User: The target is archaeal ribonuclease P protein component 1.

Target sequence: MTRKTITMHELIGLKVKVINSSHPGLIGIEGYVIDETRNTLTILGEKVWIVPKNVAEFEFEIDDKKIRIKGEELIGRPEMRLKKR

Starting nanobody, numbered sequentially along its chain: EVQLVESGGGVVQPGRSLRLSCAASGFPLEDSTIHWVRQAPGKGLEWIGNIKEDGSTNYNPSLKSLVTISRDDSTNTLYLQMNSLRAEDTAIYYCAKLGDPDDDPDFHVYDAYWGKGTLVTVSS

Predicted complex (target, then binder):
């Protein structure tokens, strides 16, 4: 299972939902991750949203299971996050 | 000045393959990340994948085995190859150029450069 290692995987292409945020207008944004920078995720849904990682908690869907993670833990690109291990 | 024009859609039988084209003008394709997106009747947008400036590609995991994105820099044209088409692949297919997220103020919604799309109907 790769769920516990989501921080080591590319997030691009995953179905995602913003389930909590310090900015209420971001809560409920859902769609697909189409781009990622060190500090942001770009989510394609009904609109294209650029969501700062450090203000949001995300729910990703992998293999029909949902994985919740605070965006602060996703800071950095996947290759940089691998160095944490 | 930035323009993207999709073509190659039509009616195809299930199980067949189809290649869609996206002709770009106003910018070189190798300078941008370009996305393929589709919208089935009565549904929301679904991201298919992209091709980055360096030629690397990313795909929606649910479609990865069925699609391939490629680029021909000499004709400034992007392609979407779709295999083993199913009725659920019936949709309007778009290519899109999105803005650079690194320079944005918080929480912006970006406009994208979209074409009118090309309709693919998978029906026997």
């Amino acid at each position: 299972m790769t769920r516990k290692t989501i921080t080591m995987h590319e997030l691009i292409g995953l179905k995602v939902k913003v389930i909590n945020s310090s900015h209420p207008g971001l809560i409920g944004i859902e769609g697909y991750v189409i781009d990622e920078t060190r500090n942001t995720l770009t989510i394609l849904g009904e609109k294209v949203w650029i969501v700062p990682k450090n203000v949001a908690e995300f729910e990703f869907e992998i293999d029909d299971k949902k994985i919740r993670i605070k965006g602060e833990e996703l800071i950095g690109r996947p290759e940089m996050r691998l160095k944490k291990r | 000045e930035v323009q993207l024009v999709e073509s190659g859609g039509g009616v195809v039988q299930p199980g067949r393959s189809l290649r869609l084209s996206c002709a770009a003008s106003g910018f070189p394709l190798e300078d941008s990340t370009i996305h393929w997106v589709r919208q089935a009747p009565g549904k929301g947008l679904e991201w298919i994948g992209n091709i980055k400036e360096d030629g690397s590609t990313n795909y929606n995991p649910s479609l990865k085995s069925l699609v391939t994105i490629s680029r021909d820099d000499s004709t400034n044209t992007l392609y979407l190859q779709m295999n083993s088409l199913r009725a659920e692949d019936t949709a309007i297919y778009y290519c899109a150029k999105l803005g650079d997220p690194d320079d944005d103020p918080d929480f912006h919604v970006y406009d994208a450069y979209w074409g009118k799309g090309t309709l693919v109907t998978v029906s026997s």

All structures and binding outcomes here are computed predictions, not measurements.

What does the binder mutation Lys52Arg do?

Advisor: It is predicted to be tolerated, without a gain, so the starting sequence remains the working design. Lys52 in CDR2 has no steady partner. Arginine forms a salt bridge with target Asp35, and binder Asn50 gains a hydrogen bond to the backbone of target Ile34. Repulsion from the target's nearby Arg77 may offset these additions.

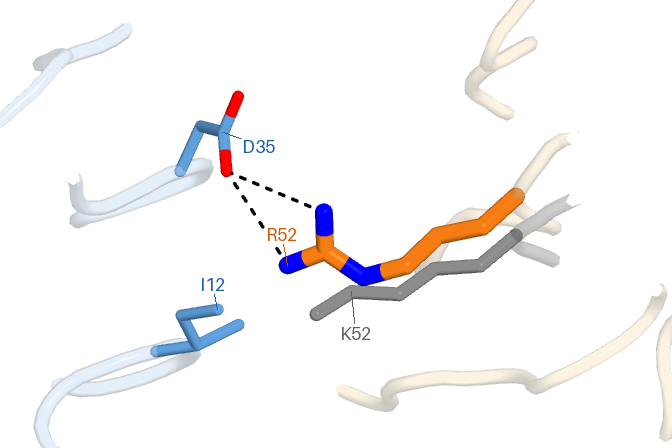
Lys52Arg near target Ile12 and Asp35, with the old side chain gray, the new one orange and target residues blue. Throughout, dashed lines are the polar contacts of just the one model drawn; the text goes by what most predictions agree on, which may be fewer bonds.

User: What about Val109Glu in CDR3?

Advisor: This is predicted to strengthen binding, and the mutant becomes the working design. Valine rests against target Lys47, whereas glutamate only grazes target Val48. A negative charge may suit the lysine's neighborhood, but these contacts alone do not explain the gain.

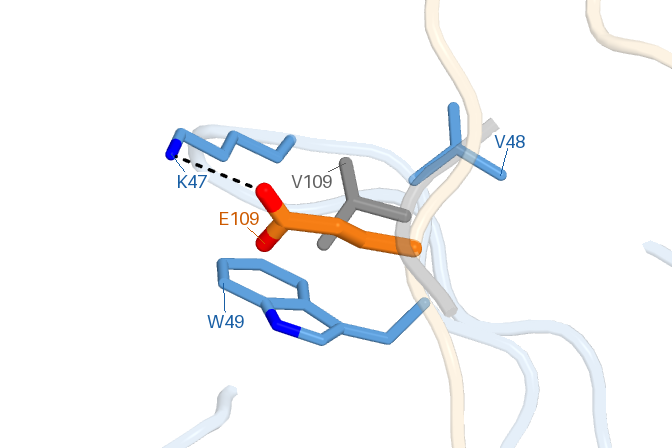
Val109Glu with target Lys47, Val48 and Trp49.

User: And Glu109Ile at the same position?

Advisor: Predicted binding is reduced, so Glu109 stays. Glutamate lightly touches target Val48, while the isoleucine mutant cannot be placed reliably on the target. With valine also faring worse, this position seems to prefer an acidic side chain to a branched hydrophobic one.

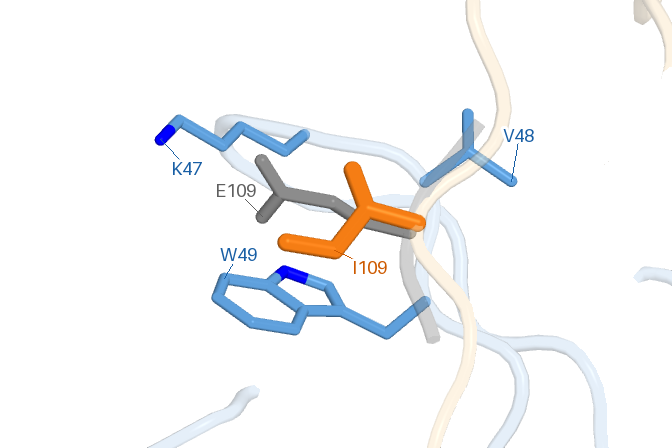
Glu109Ile with target Lys47, Val48 and Trp49.

User: How does Leu29Val in CDR1 fare?

Advisor: Predicted binding is essentially unchanged, and Leu29 is kept. Neither residue makes steady contact with the target, which probably explains why shortening the side chain matters little.

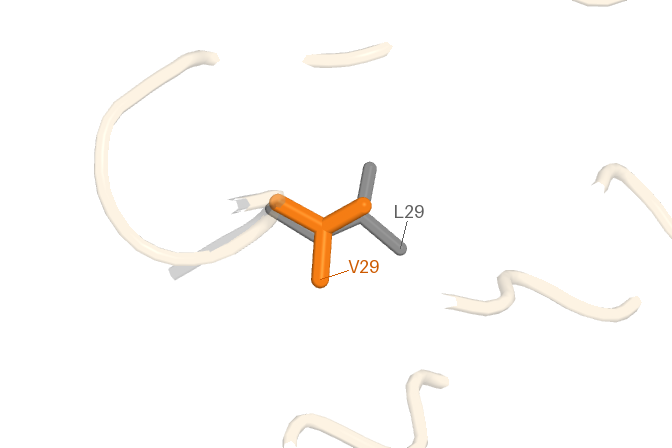
Leu29Val, with no target residue close enough to draw.

User: What happens with His108Arg in CDR3?

Advisor: It is predicted to be advantageous and joins the working design. Histidine only brushes target Val48 and Ile50, while arginine lies against Ile50 and shares a backbone hydrogen bond with it. Binder Glu109 now meets target Lys47, and binder Tyr110 shifts its packing from target Ile50 to Val48. The benefit may come from better seating of the loop along this target strand.

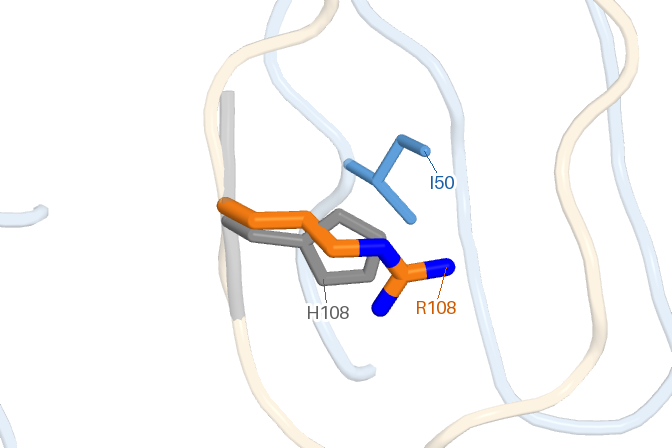
His108Arg beside target Ile50.

User: And Asp102Asn, also in CDR3?

Advisor: That brings a large predicted loss, so Asp102 stays. Aspartate only skims target Thr37 and Thr40, yet the mutant has no dependable bound model. The two side chains are similar in size, so charge or hydrogen bonding may matter, though such light contacts leave the cause unclear.

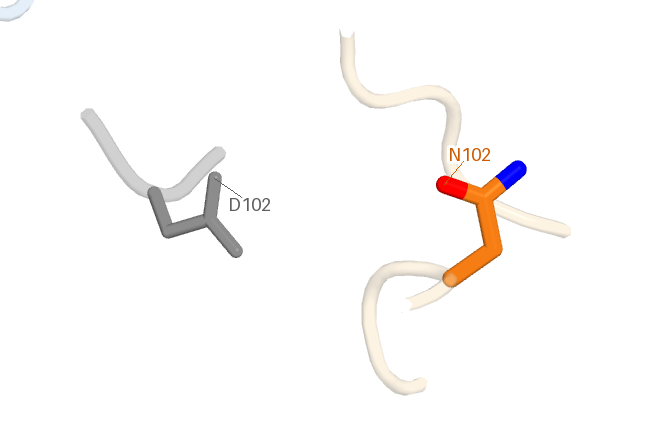
Asp102Asn laid onto the earlier design's pose, with no target residue close enough to draw.

User: What about Tyr59Gln in CDR2 together with Asp103Tyr in CDR3?

Advisor: The pair is computed to be strongly unfavorable and is dropped. Binder Tyr59 scarcely reaches target Gly13, but Asp103 nestles against a target loop, hydrogen bonding to Thr37, Asn39 and the backbone of Arg38 and Asn39. The mutant's placement is uncertain. A bulky tyrosine plausibly cannot reproduce that network, although the two mutations' effects are not separated.

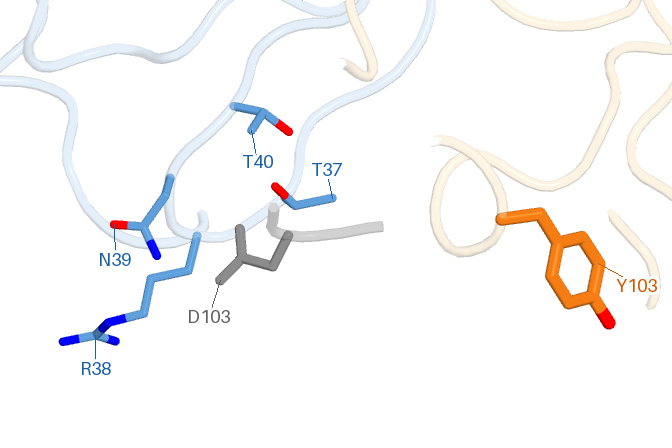
Asp103Tyr laid onto the earlier design's pose, with target Thr37, Arg38, Asn39 and Thr40.

User: What if Thr33Ile in CDR1 is combined with Lys52Arg?

Advisor: Predicted binding improves, and both are carried forward. Thr33 has no steady partner and Lys52 now grazes target Asp35; in the mutant, Ile33 brushes that aspartate and Arg52 forms a salt bridge with it. The backbone of binder Asp102 gains a hydrogen bond to target Thr40, and binder Tyr110 regains target Ile50, while binder Asp103 loses its packing against target Arg38. Lys52Arg alone was neutral in an earlier background and Thr33Ile is untested alone, so neither can take sole credit.

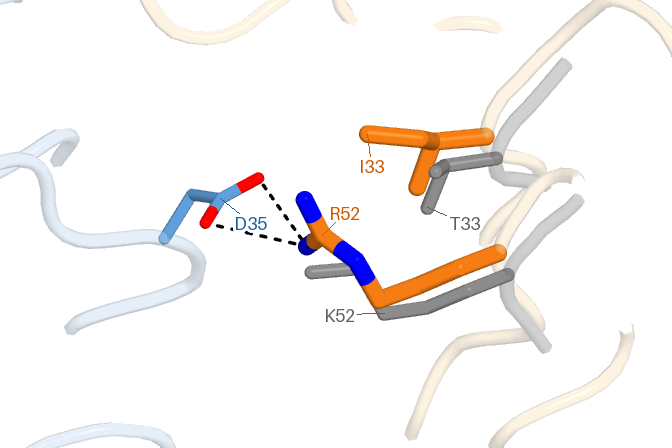
Thr33Ile and Lys52Arg with target Asp35.

User: What does Phe107Pro in CDR3 do?

Advisor: It is predicted to weaken binding, so Phe107 remains. Both residues contact target His23, Leu26 and Pro52. Elsewhere, however, binder Leu98 loses target Leu44, and binder Asp103 loses packing against target Thr37 and a hydrogen bond to target Asn39. Proline's constrained backbone may disturb this version of the loop.

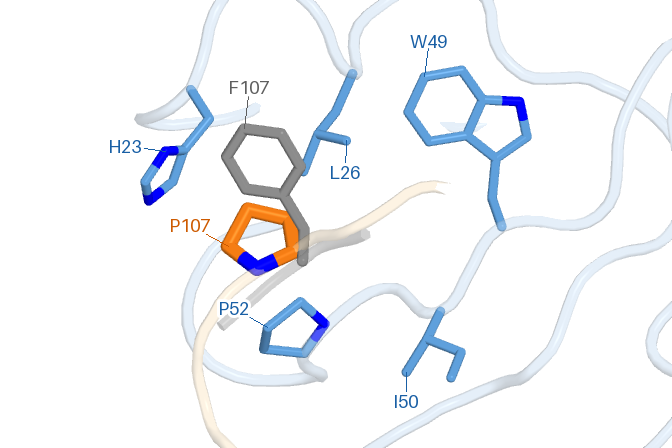
Phe107Pro with target His23, Leu26, Trp49, Ile50 and Pro52.

User: How about Asp103Gly with Asp106Phe, both in CDR3?

Advisor: Together they are predicted to be severely damaging, and neither is kept. Binder Asp103 hydrogen bonds to the target loop from Thr37 to Asn39, whereas Asp106 only skims target Ile50 and Pro52. No reliable bound arrangement emerges for the mutant. Removing the side chain at 103 is a likely cause, but the phenylalanine could contribute.

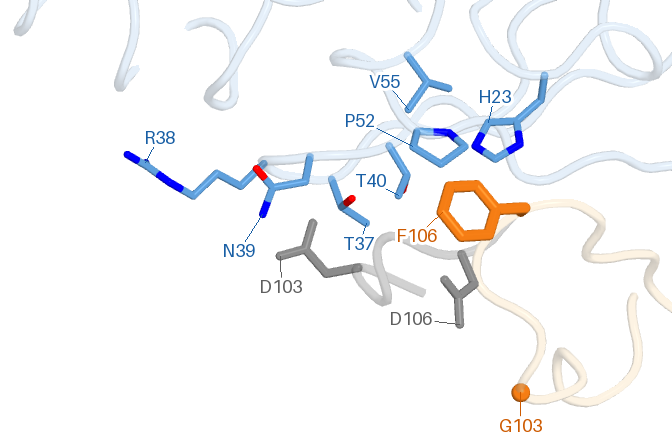
Asp103Gly and Asp106Phe laid onto the earlier design's pose, with target residues including His23, Thr37, Asn39 and Pro52.

User: And Asp103Ser on its own?

Advisor: Predicted binding falls sharply, so Asp103 stays. Aspartate's hydrogen bonds to the target loop vanish, and serine finds no steady partner. Binder Leu98, Pro101 and Asp102 also lose their respective contacts with target Leu44, Asp35 and Thr40. This single mutation suggests that polarity is not enough: the site probably needs the carboxylate's reach and hydrogen bond acceptors.

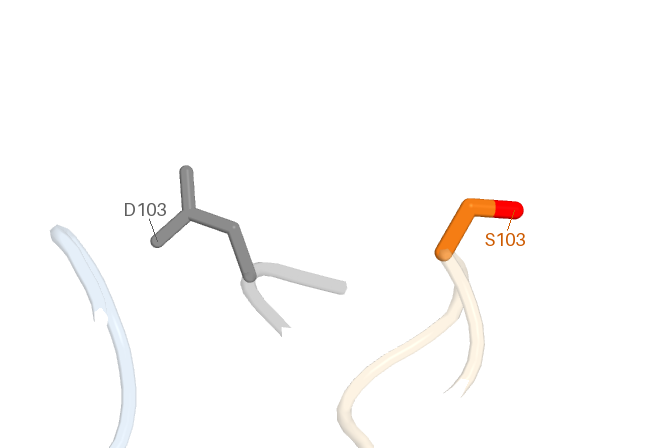
Asp103Ser with the old binder laid onto the new pose and no target residue close enough to draw.

User: What does the reversion Glu109Val do now?

Advisor: It gives a large predicted loss, and Glu109 is retained. In the working design, glutamate now forms a salt bridge with target Lys47. Valine touches target Lys47, Val48 and Trp49 but cannot pair with the charge, and binder Leu98, Pro101 and Asp102 lose the same contacts as with Asp103Ser. Broader packing apparently cannot replace the acid.

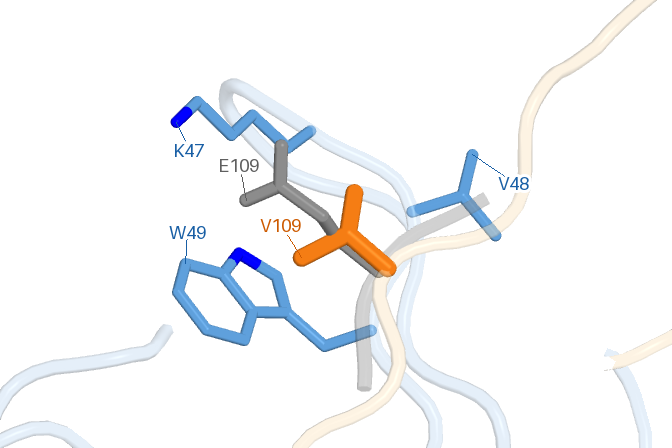
Glu109Val with target Lys47, Val48 and Trp49.

User: What about Asn58Tyr in CDR2 plus Pro101Tyr in CDR3?

Advisor: The combination is computed to be unfavorable and is set aside. Tyr58 keeps asparagine's contact with target Ile12 and adds target Glu10. Tyr101 lies against target Asp35 as proline does, adds a hydrogen bond to it and reaches target Ile50. But binder Leu98 loses target Leu44, and binder Asp102 loses its bond to target Thr40. The larger rings may displace useful contacts, though either mutation could be responsible.

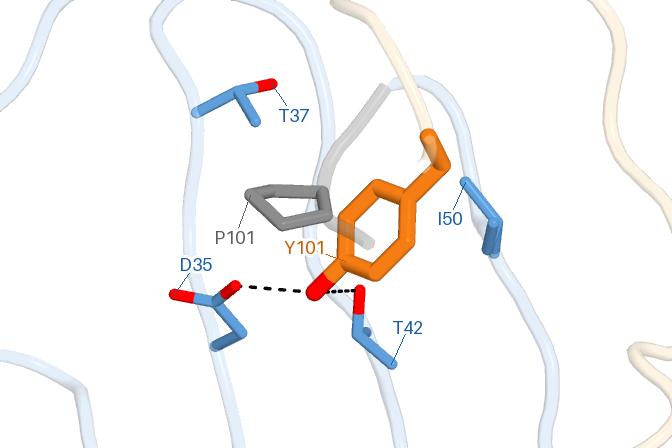
Pro101Tyr with target Asp35, Thr37, Thr42 and Ile50, the old binder laid onto the new pose.

User: How does Tyr110Val in CDR3 fare?

Advisor: It is a predicted gain and enters the working design. Both residues share a backbone hydrogen bond with target Val48 and sit against target Val48 and Ile50, so the contacts do not explain the difference. Valine's compact shape and preference for extended backbones may suit this hydrophobic strand.

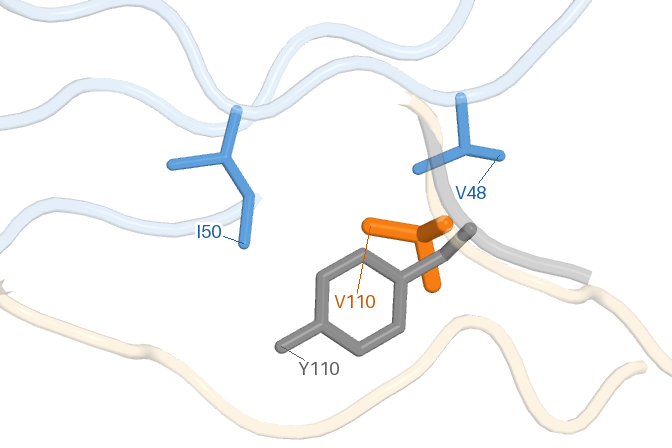
Tyr110Val with target Val48 and Ile50.

User: And Ser56Thr in CDR2?

Advisor: It is predicted to be neutral, so Ser56 stays. Neither side chain steadily engages the target, and the extra methyl group seems to have nothing to meet.

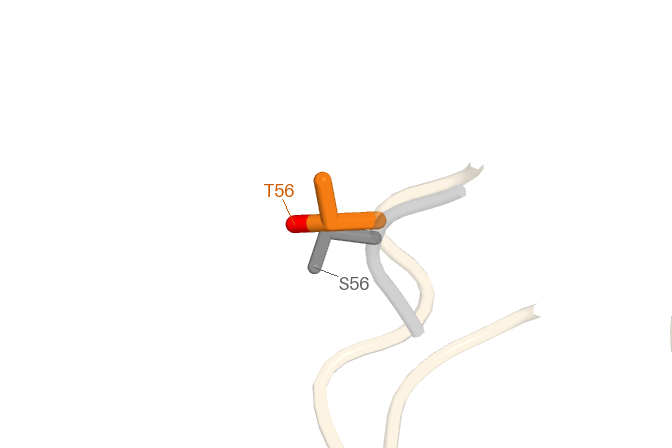
Ser56Thr, with no target residue close enough to draw.

User: What does Phe107Pro do in the current working design?

Advisor: Here it is predicted to be tolerated, with no gain, so Phe107 is kept. Phenylalanine now contacts target Leu26, Ile29, Trp49, Val51 and Pro52, while proline meets target His23, Leu26 and Pro52. No contacts are lost elsewhere this time, suggesting that the loop accommodates proline more easily with Val110 present.

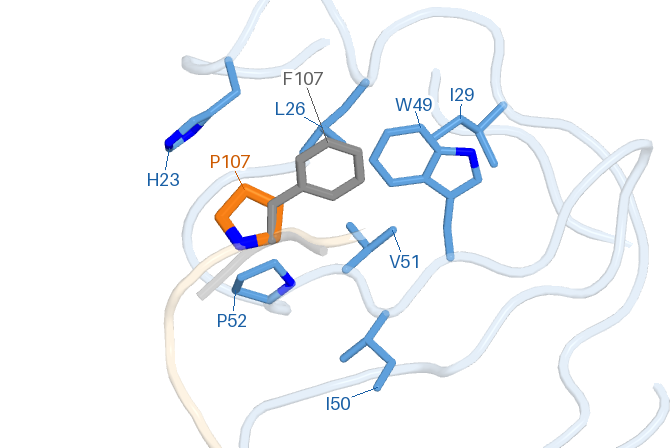
Phe107Pro with target residues including His23, Leu26, Ile29, Trp49, Val51 and Pro52.

User: Which design is best overall, and what does this target want from a binder?

Advisor: The best carries Thr33Ile, Lys52Arg, His108Arg, Val109Glu and Tyr110Val, and its predicted binding is greatly improved over the start, with a confidently modelled interface.

Final sequence: EVQLVESGGGVVQPGRSLRLSCAASGFPLEDSIIHWVRQAPGKGLEWIGNIREDGSTNYNPSLKSLVTISRDDSTNTLYLQMNSLRAEDTAIYYCAKLGDPDDDPDFREVDAYWGKGTLVTVSS

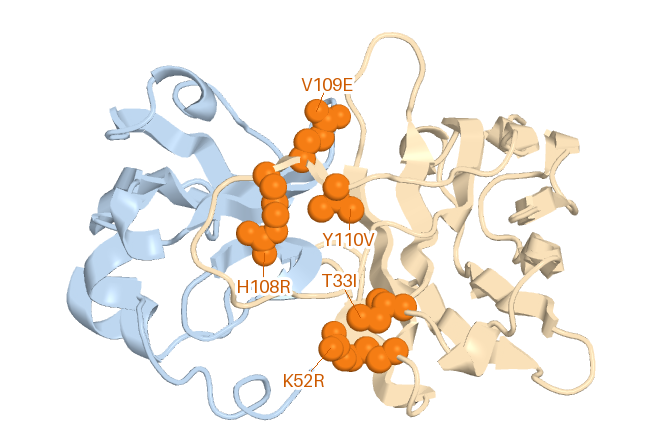
The whole final complex, with the target pale blue, the binder pale orange and side chains that differ from the start as orange spheres.

The predictions favor a CDR3 whose backbone pairs with target Val48 and Ile50, with arginine at 108 and a compact valine at 110. They also favor acidic binder residues: Glu109 beside target Lys47, Asp103 against the target loop from Thr37 to Asn39, and Asp102 next to it. Binder Arg52 pairs with target Asp35, though its predicted benefit appears only alongside Ile33. Phe107 covers a hydrophobic target patch, where proline's tolerance depends on the surrounding loop.

Binder His35, Val37, Trp47, Leu98 and Trp114 cover the surface around target Ile34 and Leu44 in the model, but no mutant tests them. The predictions argue against neutralizing Asp102, replacing Asp103, putting valine or isoleucine at 109, or introducing tyrosines at 58 and 101 together.